# Designing a minibinder for a Persicobacter hemerythrin domain-containing protein

The target is a hemerythrin domain-containing protein from Persicobacter.

Target sequence: MPQKPSNPPLKRHPNLVPLSHDHHDSLVFALRIKKYITKVDHKIMQQYILHHWESVMKNHFKEEEGCFLSVVDPQHELIVHFTEDHKAIREYIRQLGTDSPDFEKIARAFSEKLNQHIRFEERQLFPFLQEHLSDQQLEAIGHALSHKTNGCDNFPNPFWKK

Starting binder and first template: DDDDDEEKRILMMLYKILKMLLKLAKKTDDKNEKRILRRMVKDVVRMILRMQRNGSFDFDELFDLLEGVVEVEEQ

Computed backbone of the complex, before any changes:
Amino acid sequence: MPQKPSNPPLKRHPNLVPLSHDHHDSLVFALRIKKYITKVDHKIMQQYILHHWESVMKNHFKEEEGCFLSVVDPQHELIVHFTEDHKAIREYIRQLGTDSPDFEKIARAFSEKLNQHIRFEERQLFPFLQEHLSDQQLEAIGHALSHKTNGCDNFPNPFWKK
Amino acid sequence: DDDDDEEKRILMMLYKILKMLLKLAKKTDDKNEKRILRRMVKDVVRMILRMQRNGSFDFDELFDLLEGVVEVEEQ
Repeated sequence: MPQKPSNPPLKRHPNLVPLSHDHHDSLVFALRIKKYITKVDHKIMQQYILHHWESVMKNHFKEEEGCFLSVVDPQHELIVHFTEDHKAIREYIRQLGTDSPDFEKIARAFSEKLNQHIRFEERQLFPFLQEHLSDQQLEAIGHALSHKTNGCDNFPNPFWKK
Repeated sequence: DDDDDEEKRILMMLYKILKMLLKLAKKTDDKNEKRILRRMVKDVVRMILRMQRNGSFDFDELFDLLEGVVEVEEQ
């Protein structure tokens, strides 16, 4: 939490806002998978999922891992949960990149896991970081993210539009 | 100021959603859909005003709004 008595801090610490911005895009992405998995060709859905992973999530995960593991004990319960979620999501991405007869089942599970993970970070992990990290540690995160470009969902086949 | 930049980004997103919802509310003939869209419009306006007044927003409200957006965006 910033220590500015004259102006109350924003609810999300400014140095974490770039990560929350990616979460907004990825939540929409997860919801679209759930809605359209039975309405769109699985090959198109596969292309969408892999595109969003490469454009947004891959670097987002690397940035979070680089920032959080340097400032919090890796054995802390919230960090273990965070790390296990990232591992599970990467495994889903690997499976969804194959031509599996279980594609729809895996895509639904991936969508649900991603939704739960985003909500875990926003409701549990980020508030913990804001409360327990020093100003110097939060500043280090902001510095590490200073070159971050926000992911962009420019998938060339927007099947959710008419 | 970096805080101002992020506020502008969120405000632009909310204005874009508002424009979409108003357009959809005009197009639909279904009374239940129109009621839902109008409630979402009120929620977006409240969020815009809070952001302009205090520079803040509620993450749970945003997530609920985005769920609604995905439900209606195909129109």

Every structure and effect described here comes from computational prediction, not from measurement.

## Helix 3 and the loop before it

Binder F63, on helix 3, rests against target L27, R119 and E122, while loop residue N54 has no lasting contact. What do N54D and F63Y do together?

The pair is predicted to be neutral, and the template stays. Y63 keeps target L27 and R119, loses E122, adds L31 and hydrogen bonds to N115. Binder F59 also reaches target L27 and R119, while D54 remains free. The gains and losses may simply cancel.

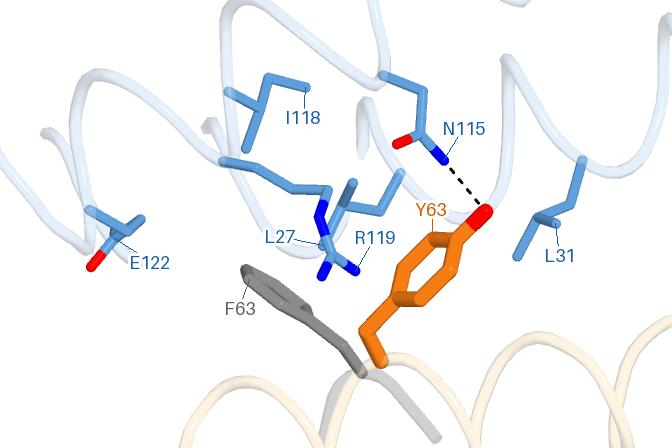
F63Y, with the old side chain gray, the new one orange, and target residues including L27, N115 and R119 blue. The close-ups each come from a single predicted structure, whose polar contacts are dashed; the discussion ignores those that don't recur across predictions.

Further along helix 3, L66 lies against target L27 and V28, and E73 forms a salt bridge with target R32 and touches W160. How does a design with L66N and E73V fare?

It underperforms in silico and is dropped. No reliable pose emerges. A polar amide on a hydrophobic patch and the removal of a charge pair could each be responsible.

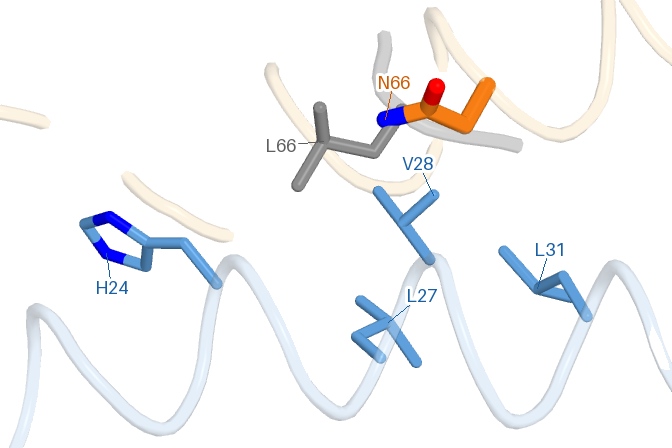
L66N laid onto the template's pose, near target H24, L27, V28 and L31.

Binder F57, in the loop before helix 3, has no steady partner on the target. What follows from F57M?

Computed binding goes up, and this design becomes the template. The backbone of M57 hydrogen bonds to the backbone of target L10. Since the contact involves main-chain atoms, the flexible methionine probably acts indirectly, letting the loop settle against the target.

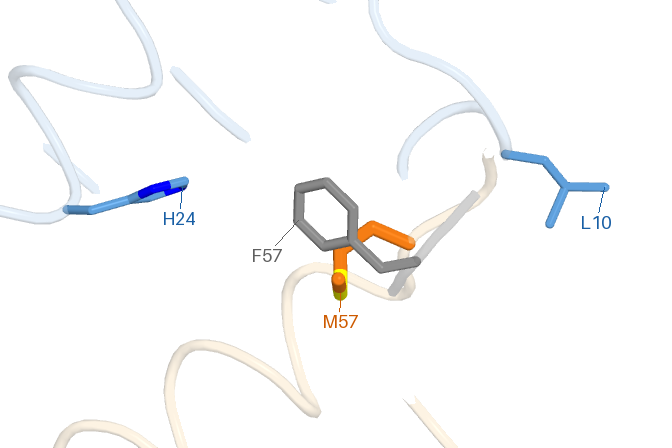
F57M beside target L10 and H24.

## The rim of the interface

On helix 1, binder D3 touches target P14, while on helix 3, E73 meets target R32 and W160. What is the effect of D3N with E73F?

The combination is predicted to be deleterious and is not kept. The binder cannot be placed with confidence. Both substitutions remove a negative charge, and the loss of the bridge to target R32 is a plausible cause, though this design cannot isolate it.

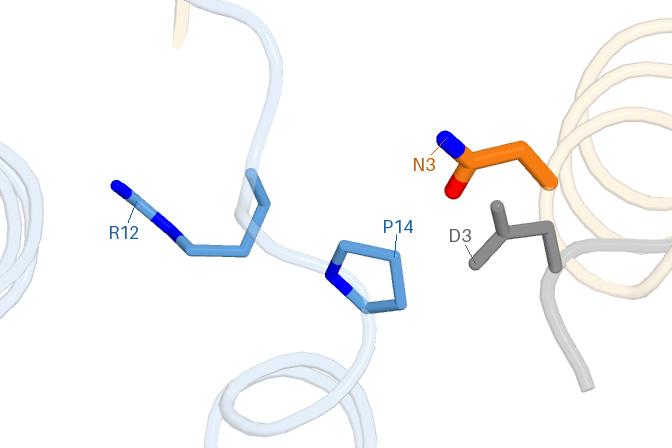
D3N near target R12 and P14.

Binder loop residue N54 still has no lasting contact. What does N54D do alone, in the template carrying M57?

It is predicted to be beneficial and joins the template. D54 only grazes target K11, and binder I10 now meets target H21. Attraction between aspartate and lysine may contribute. The earlier neutral design also carried Y63 and F57, either of which might have masked the effect.

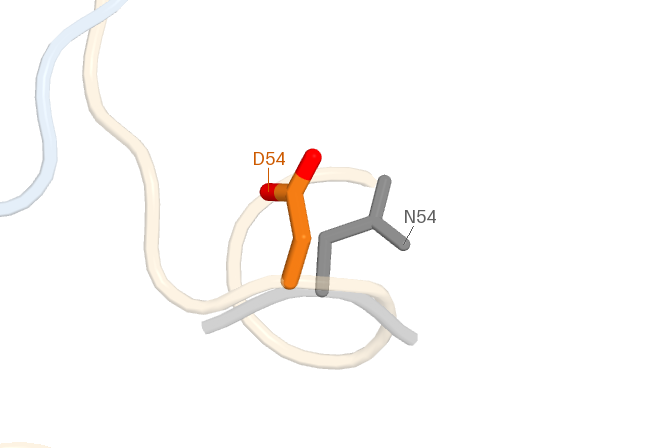
N54D, with no target residue close enough to be drawn.

Binder E6, on helix 1, lies over target V17 and P18. How does E6M compare?

It underperforms in silico, so the template keeps E6. M6 contacts target P14 and V17 and leaves P18. Methionine looks like a reasonable match for this nonpolar surface, and the contacts do not explain the decline.

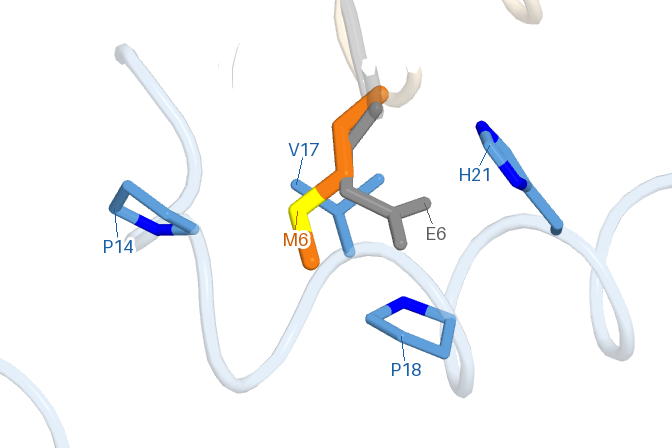
E6M with target P14, V17, P18 and H21.

## The end of helix 3

Binder E73 pairs with target R32 and leans on W160. What happens with E73I alone?

Computed binding goes down, and E73 stays. I73 finds no stable partner. Binder E74 switches its salt bridge from target K35 to R32, while forming a backbone hydrogen bond to K35. Binder E67 loses a bridge to target R119, and binder I10 loses target H21. The switch suggests that R32 favors a nearby acid, and that borrowing one costs other contacts.

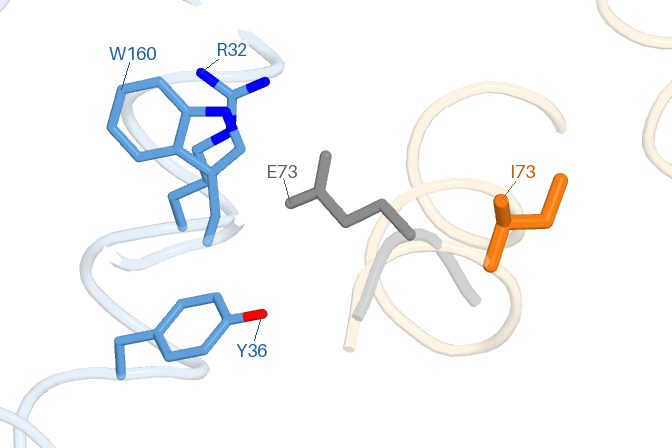
E73I near target R32, Y36 and W160.

Binder V70 nestles among target V28, L31, R32 and K35, and its backbone hydrogen bonds to K35. What does V70E do?

It is predicted to be strongly harmful and is discarded. The design has no dependable pose. Despite the positive charges nearby, the site is probably a snug nonpolar hollow, lined partly by the hydrocarbon stems of arginine and lysine, where burying a carboxylate is costly.

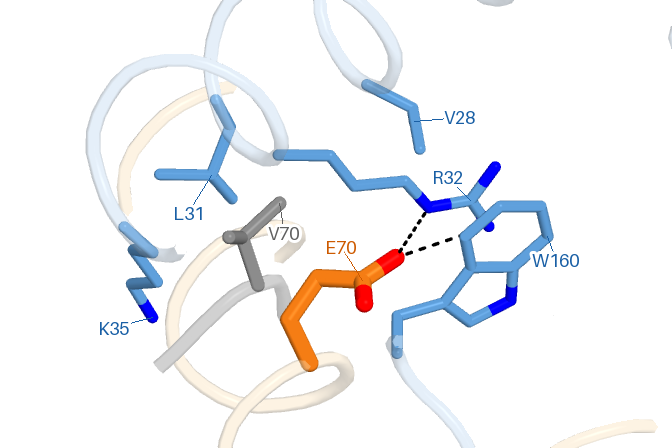
V70E among target V28, L31, R32 and K35.

## The central loop and helix 1

Binder S56, in the loop before helix 3, sits against target P9 and L10. How does the design respond to S56Y?

Computed binding goes down sharply, and S56 is retained. Y56 touches target K11 instead, and the binder shifts. New contacts appear, including a backbone hydrogen bond between binder G55 and target R12, but binder D3, E6 and R9 lose target P14, V17 and H21, respectively. The ring seems too bulky for a loop lying this close.

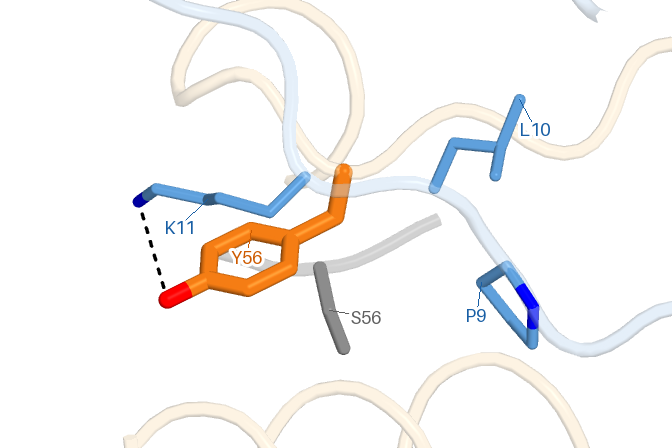
S56Y beside target P9, L10 and K11.

Binder R9, on helix 1, touches target H21 and hydrogen bonds to N150, while F59, at the start of helix 3, contacts target R12. What comes of R9K with F59A?

The design underperforms badly in silico and is set aside, with no trustworthy pose. Lysine lacks arginine's reach and range of hydrogen bonds, and alanine leaves a gap where a ring sat. Either loss could account for the result.

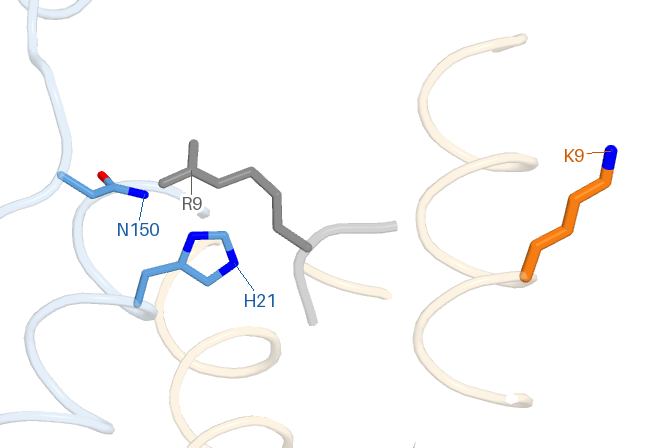
R9K laid onto the template's pose, with target H21 and N150.

Binder D3 rests on target P14, and binder E73 engages target R32 and W160. What do D3E and E73Q do together?

They are predicted to be highly deleterious, and neither is kept. E3 holds target P14 and adds a salt bridge to K11, but Q73 has no persistent contact. Glutamine has nearly glutamate's shape, so this result, alongside E73I, suggests that charge matters at position 73. A cost from D3E cannot be excluded.

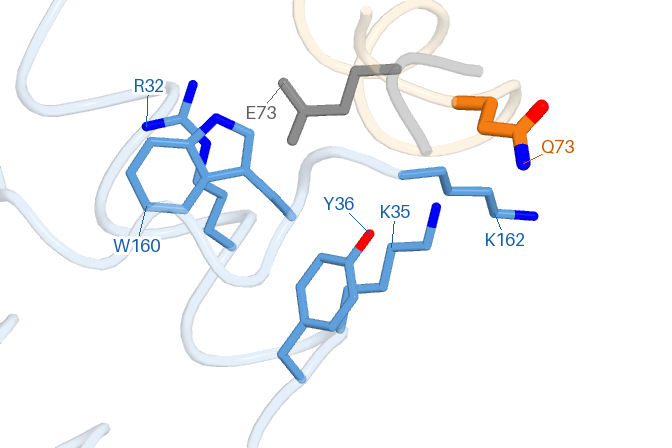
E73Q near target R32, K35, Y36 and W160.

## The face of helix 3

The ring of binder F63 lies against target L27, R119 and E122. How does F63M fare?

It is predicted to be harmful, and the template is unchanged. M63 retains only target L27, and the pose moves. Binder I10 loses target H21, and binder R50 and S56 lose target P9. An aromatic ring, which tyrosine also supplies, probably spans this patch better than a slender chain.

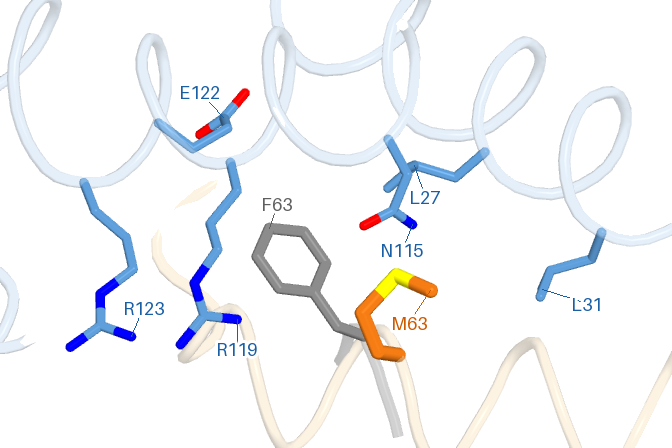
F63M with target L27, R119, E122 and R123.

Binder D60 forms a salt bridge with target R123. What does lengthening it through D60E do?

Computed binding goes down, so D60 remains. E60 bridges to target R119 as well as R123, while binder I10 loses target H21. The contacts give no clear explanation, although a longer side chain may cost more to hold still. An added salt bridge does not guarantee a predicted gain.

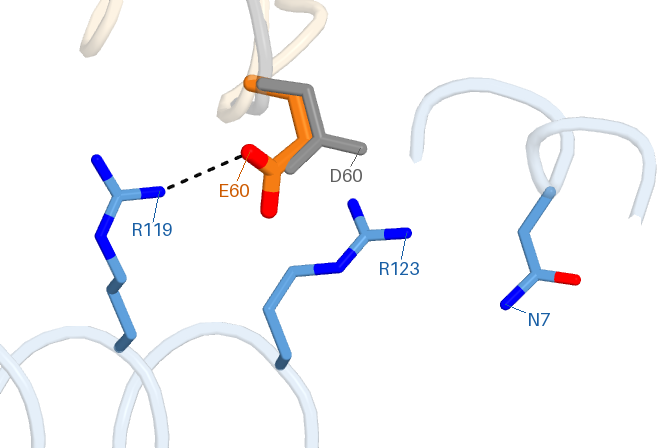
D60E near target N7, R119 and R123.

Binder E71 meets target K35 through a backbone hydrogen bond. What is the effect of E71P?

It is predicted to be severely deleterious and is rejected. No convincing pose is found. Proline lacks the amide hydrogen that a helix uses, so it probably distorts the turn that presents binder V70 and E73.

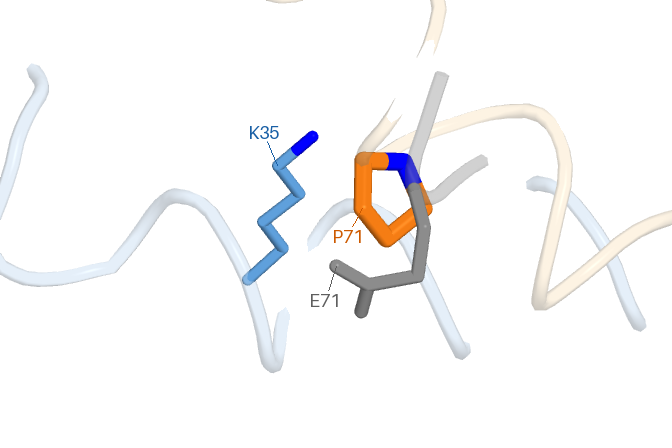
E71P laid onto the template's pose, beside target K35.

## Helix 1 and the acidic tail

Binder I10, on helix 1, touches target H21, and the backbone of binder E71 bonds to target K35. How does a design with I10Y and E71D compare?

It outperforms the template in silico and replaces it. Y10 lies against target V17 and H24, binder E6 gains target P14, and D71 preserves the backbone bond. The larger ring may fill space between helix 1 and the target, but neither substitution is tested alone.

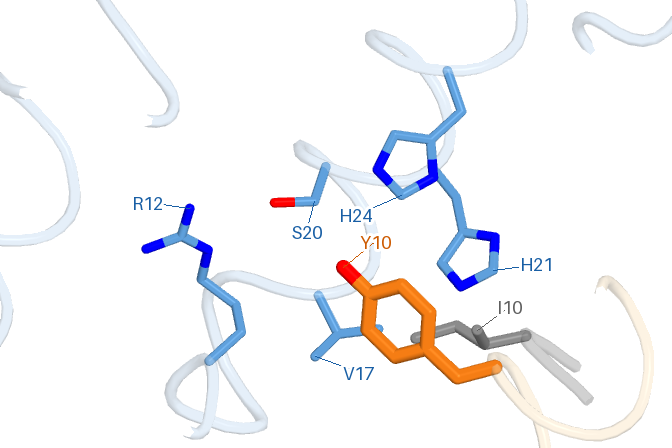
I10Y with target V17, S20, H21 and H24.

Binder E6 now contacts target P14 and V17, and E74, just beyond helix 3, forms a salt bridge with target K35. What follows from E6M with E74D?

The pair is predicted to be helpful, and both enter the template. M6 adds target K11, while D74 keeps the bridge and also touches and hydrogen bonds to target Y36. Binder D2 gains target P14, and binder Y10 gains target H21 and a hydrogen bond to H24. Since E6M alone underperforms in an earlier template, either D74 outweighs its cost or the new surroundings suit methionine better.

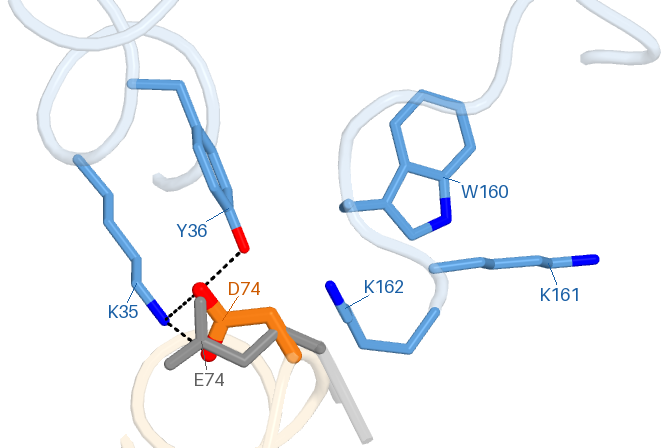
E74D near target K35, Y36 and W160.

## Either end of helix 3

Binder V70 still sits among target V28, L31, R32 and K35. What does V70Y do?

Computed binding goes down steeply, and V70 stays. Y70 loses target V28 and the backbone bond to K35. The binder shifts, gaining contacts with target S20 and H21, but binder D2 and M6 leave target P14, and binder D3 loses a bridge to target K11. Tyrosine is probably too large for the hollow.

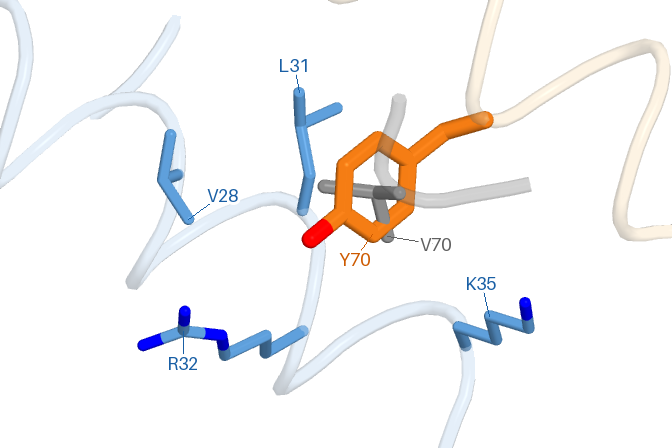
V70Y among target V28, L31, R32 and K35.

Binder D58, immediately before helix 3, touches target P9. How does D58Q fare?

It is predicted to be very harmful and is not adopted. Q58 has no steady contact, and the pose changes. Binder L49 meets target H24 and binder F59 meets target V17 and S20, while helix 1 loses contacts with target K11 and P14. Aspartate often caps the start of a helix, so glutamine may loosen this junction.

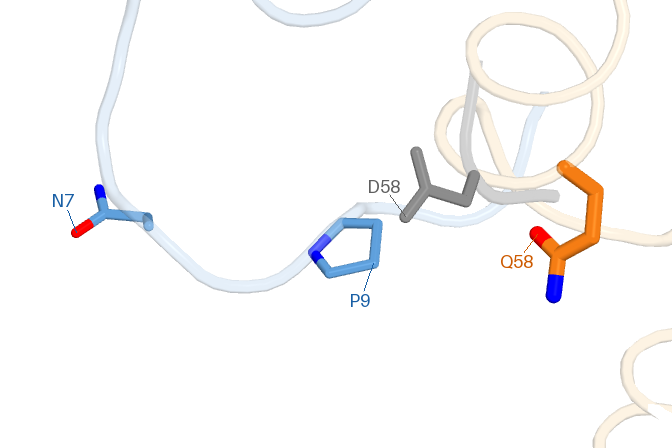
D58Q beside target N7 and P9.

## The whole interface

The best design carries E6M, I10Y, N54D, F57M, E71D and E74D. It far outperforms the starting binder in silico, and its interface is predicted with confidence.

Final sequence: DDDDDMEKRYLMMLYKILKMLLKLAKKTDDKNEKRILRRMVKDVVRMILRMQRDGSMDFDELFDLLEGVVDVEDQ

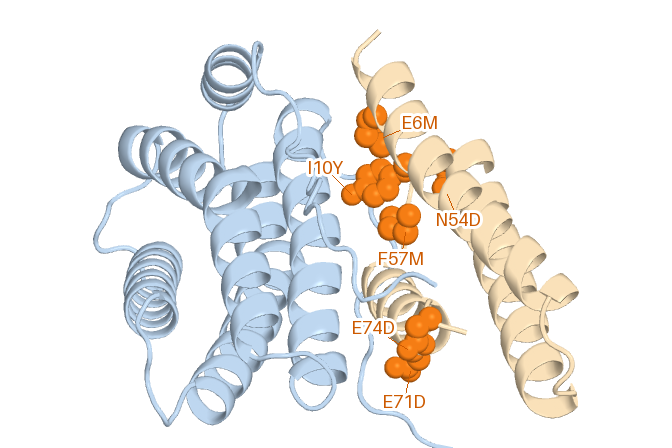
The final complex, with the target pale blue, the binder pale orange and the side chains that differ from the start as orange spheres.

The predictions favor a hydrophobic stripe on binder helix 3, made of F59, L62, F63, L66 and V70, laid along target H24, L27, V28 and L31. Position 63 appears to need an aromatic ring, and position 70 a compact nonpolar side chain. Acids flank the stripe: binder D60 pairs with target R123, binder E73 with target R32, and binder D74 with target K35 and Y36.

They also favor a binder loop that fits closely along target P9, L10 and K11, with a small residue at 56, methionine at 57 and aspartates at 54 and 58. On helix 1, binder M6, R9, Y10 and M13 together cover target P14, V17, H21 and H24, although M6 and Y10 are favored only as parts of paired substitutions.

The predictions argue against bulk at binder positions 56 and 70, charge at 70, proline at 71, longer side chains at 58 and 60, and losing the acid at 73.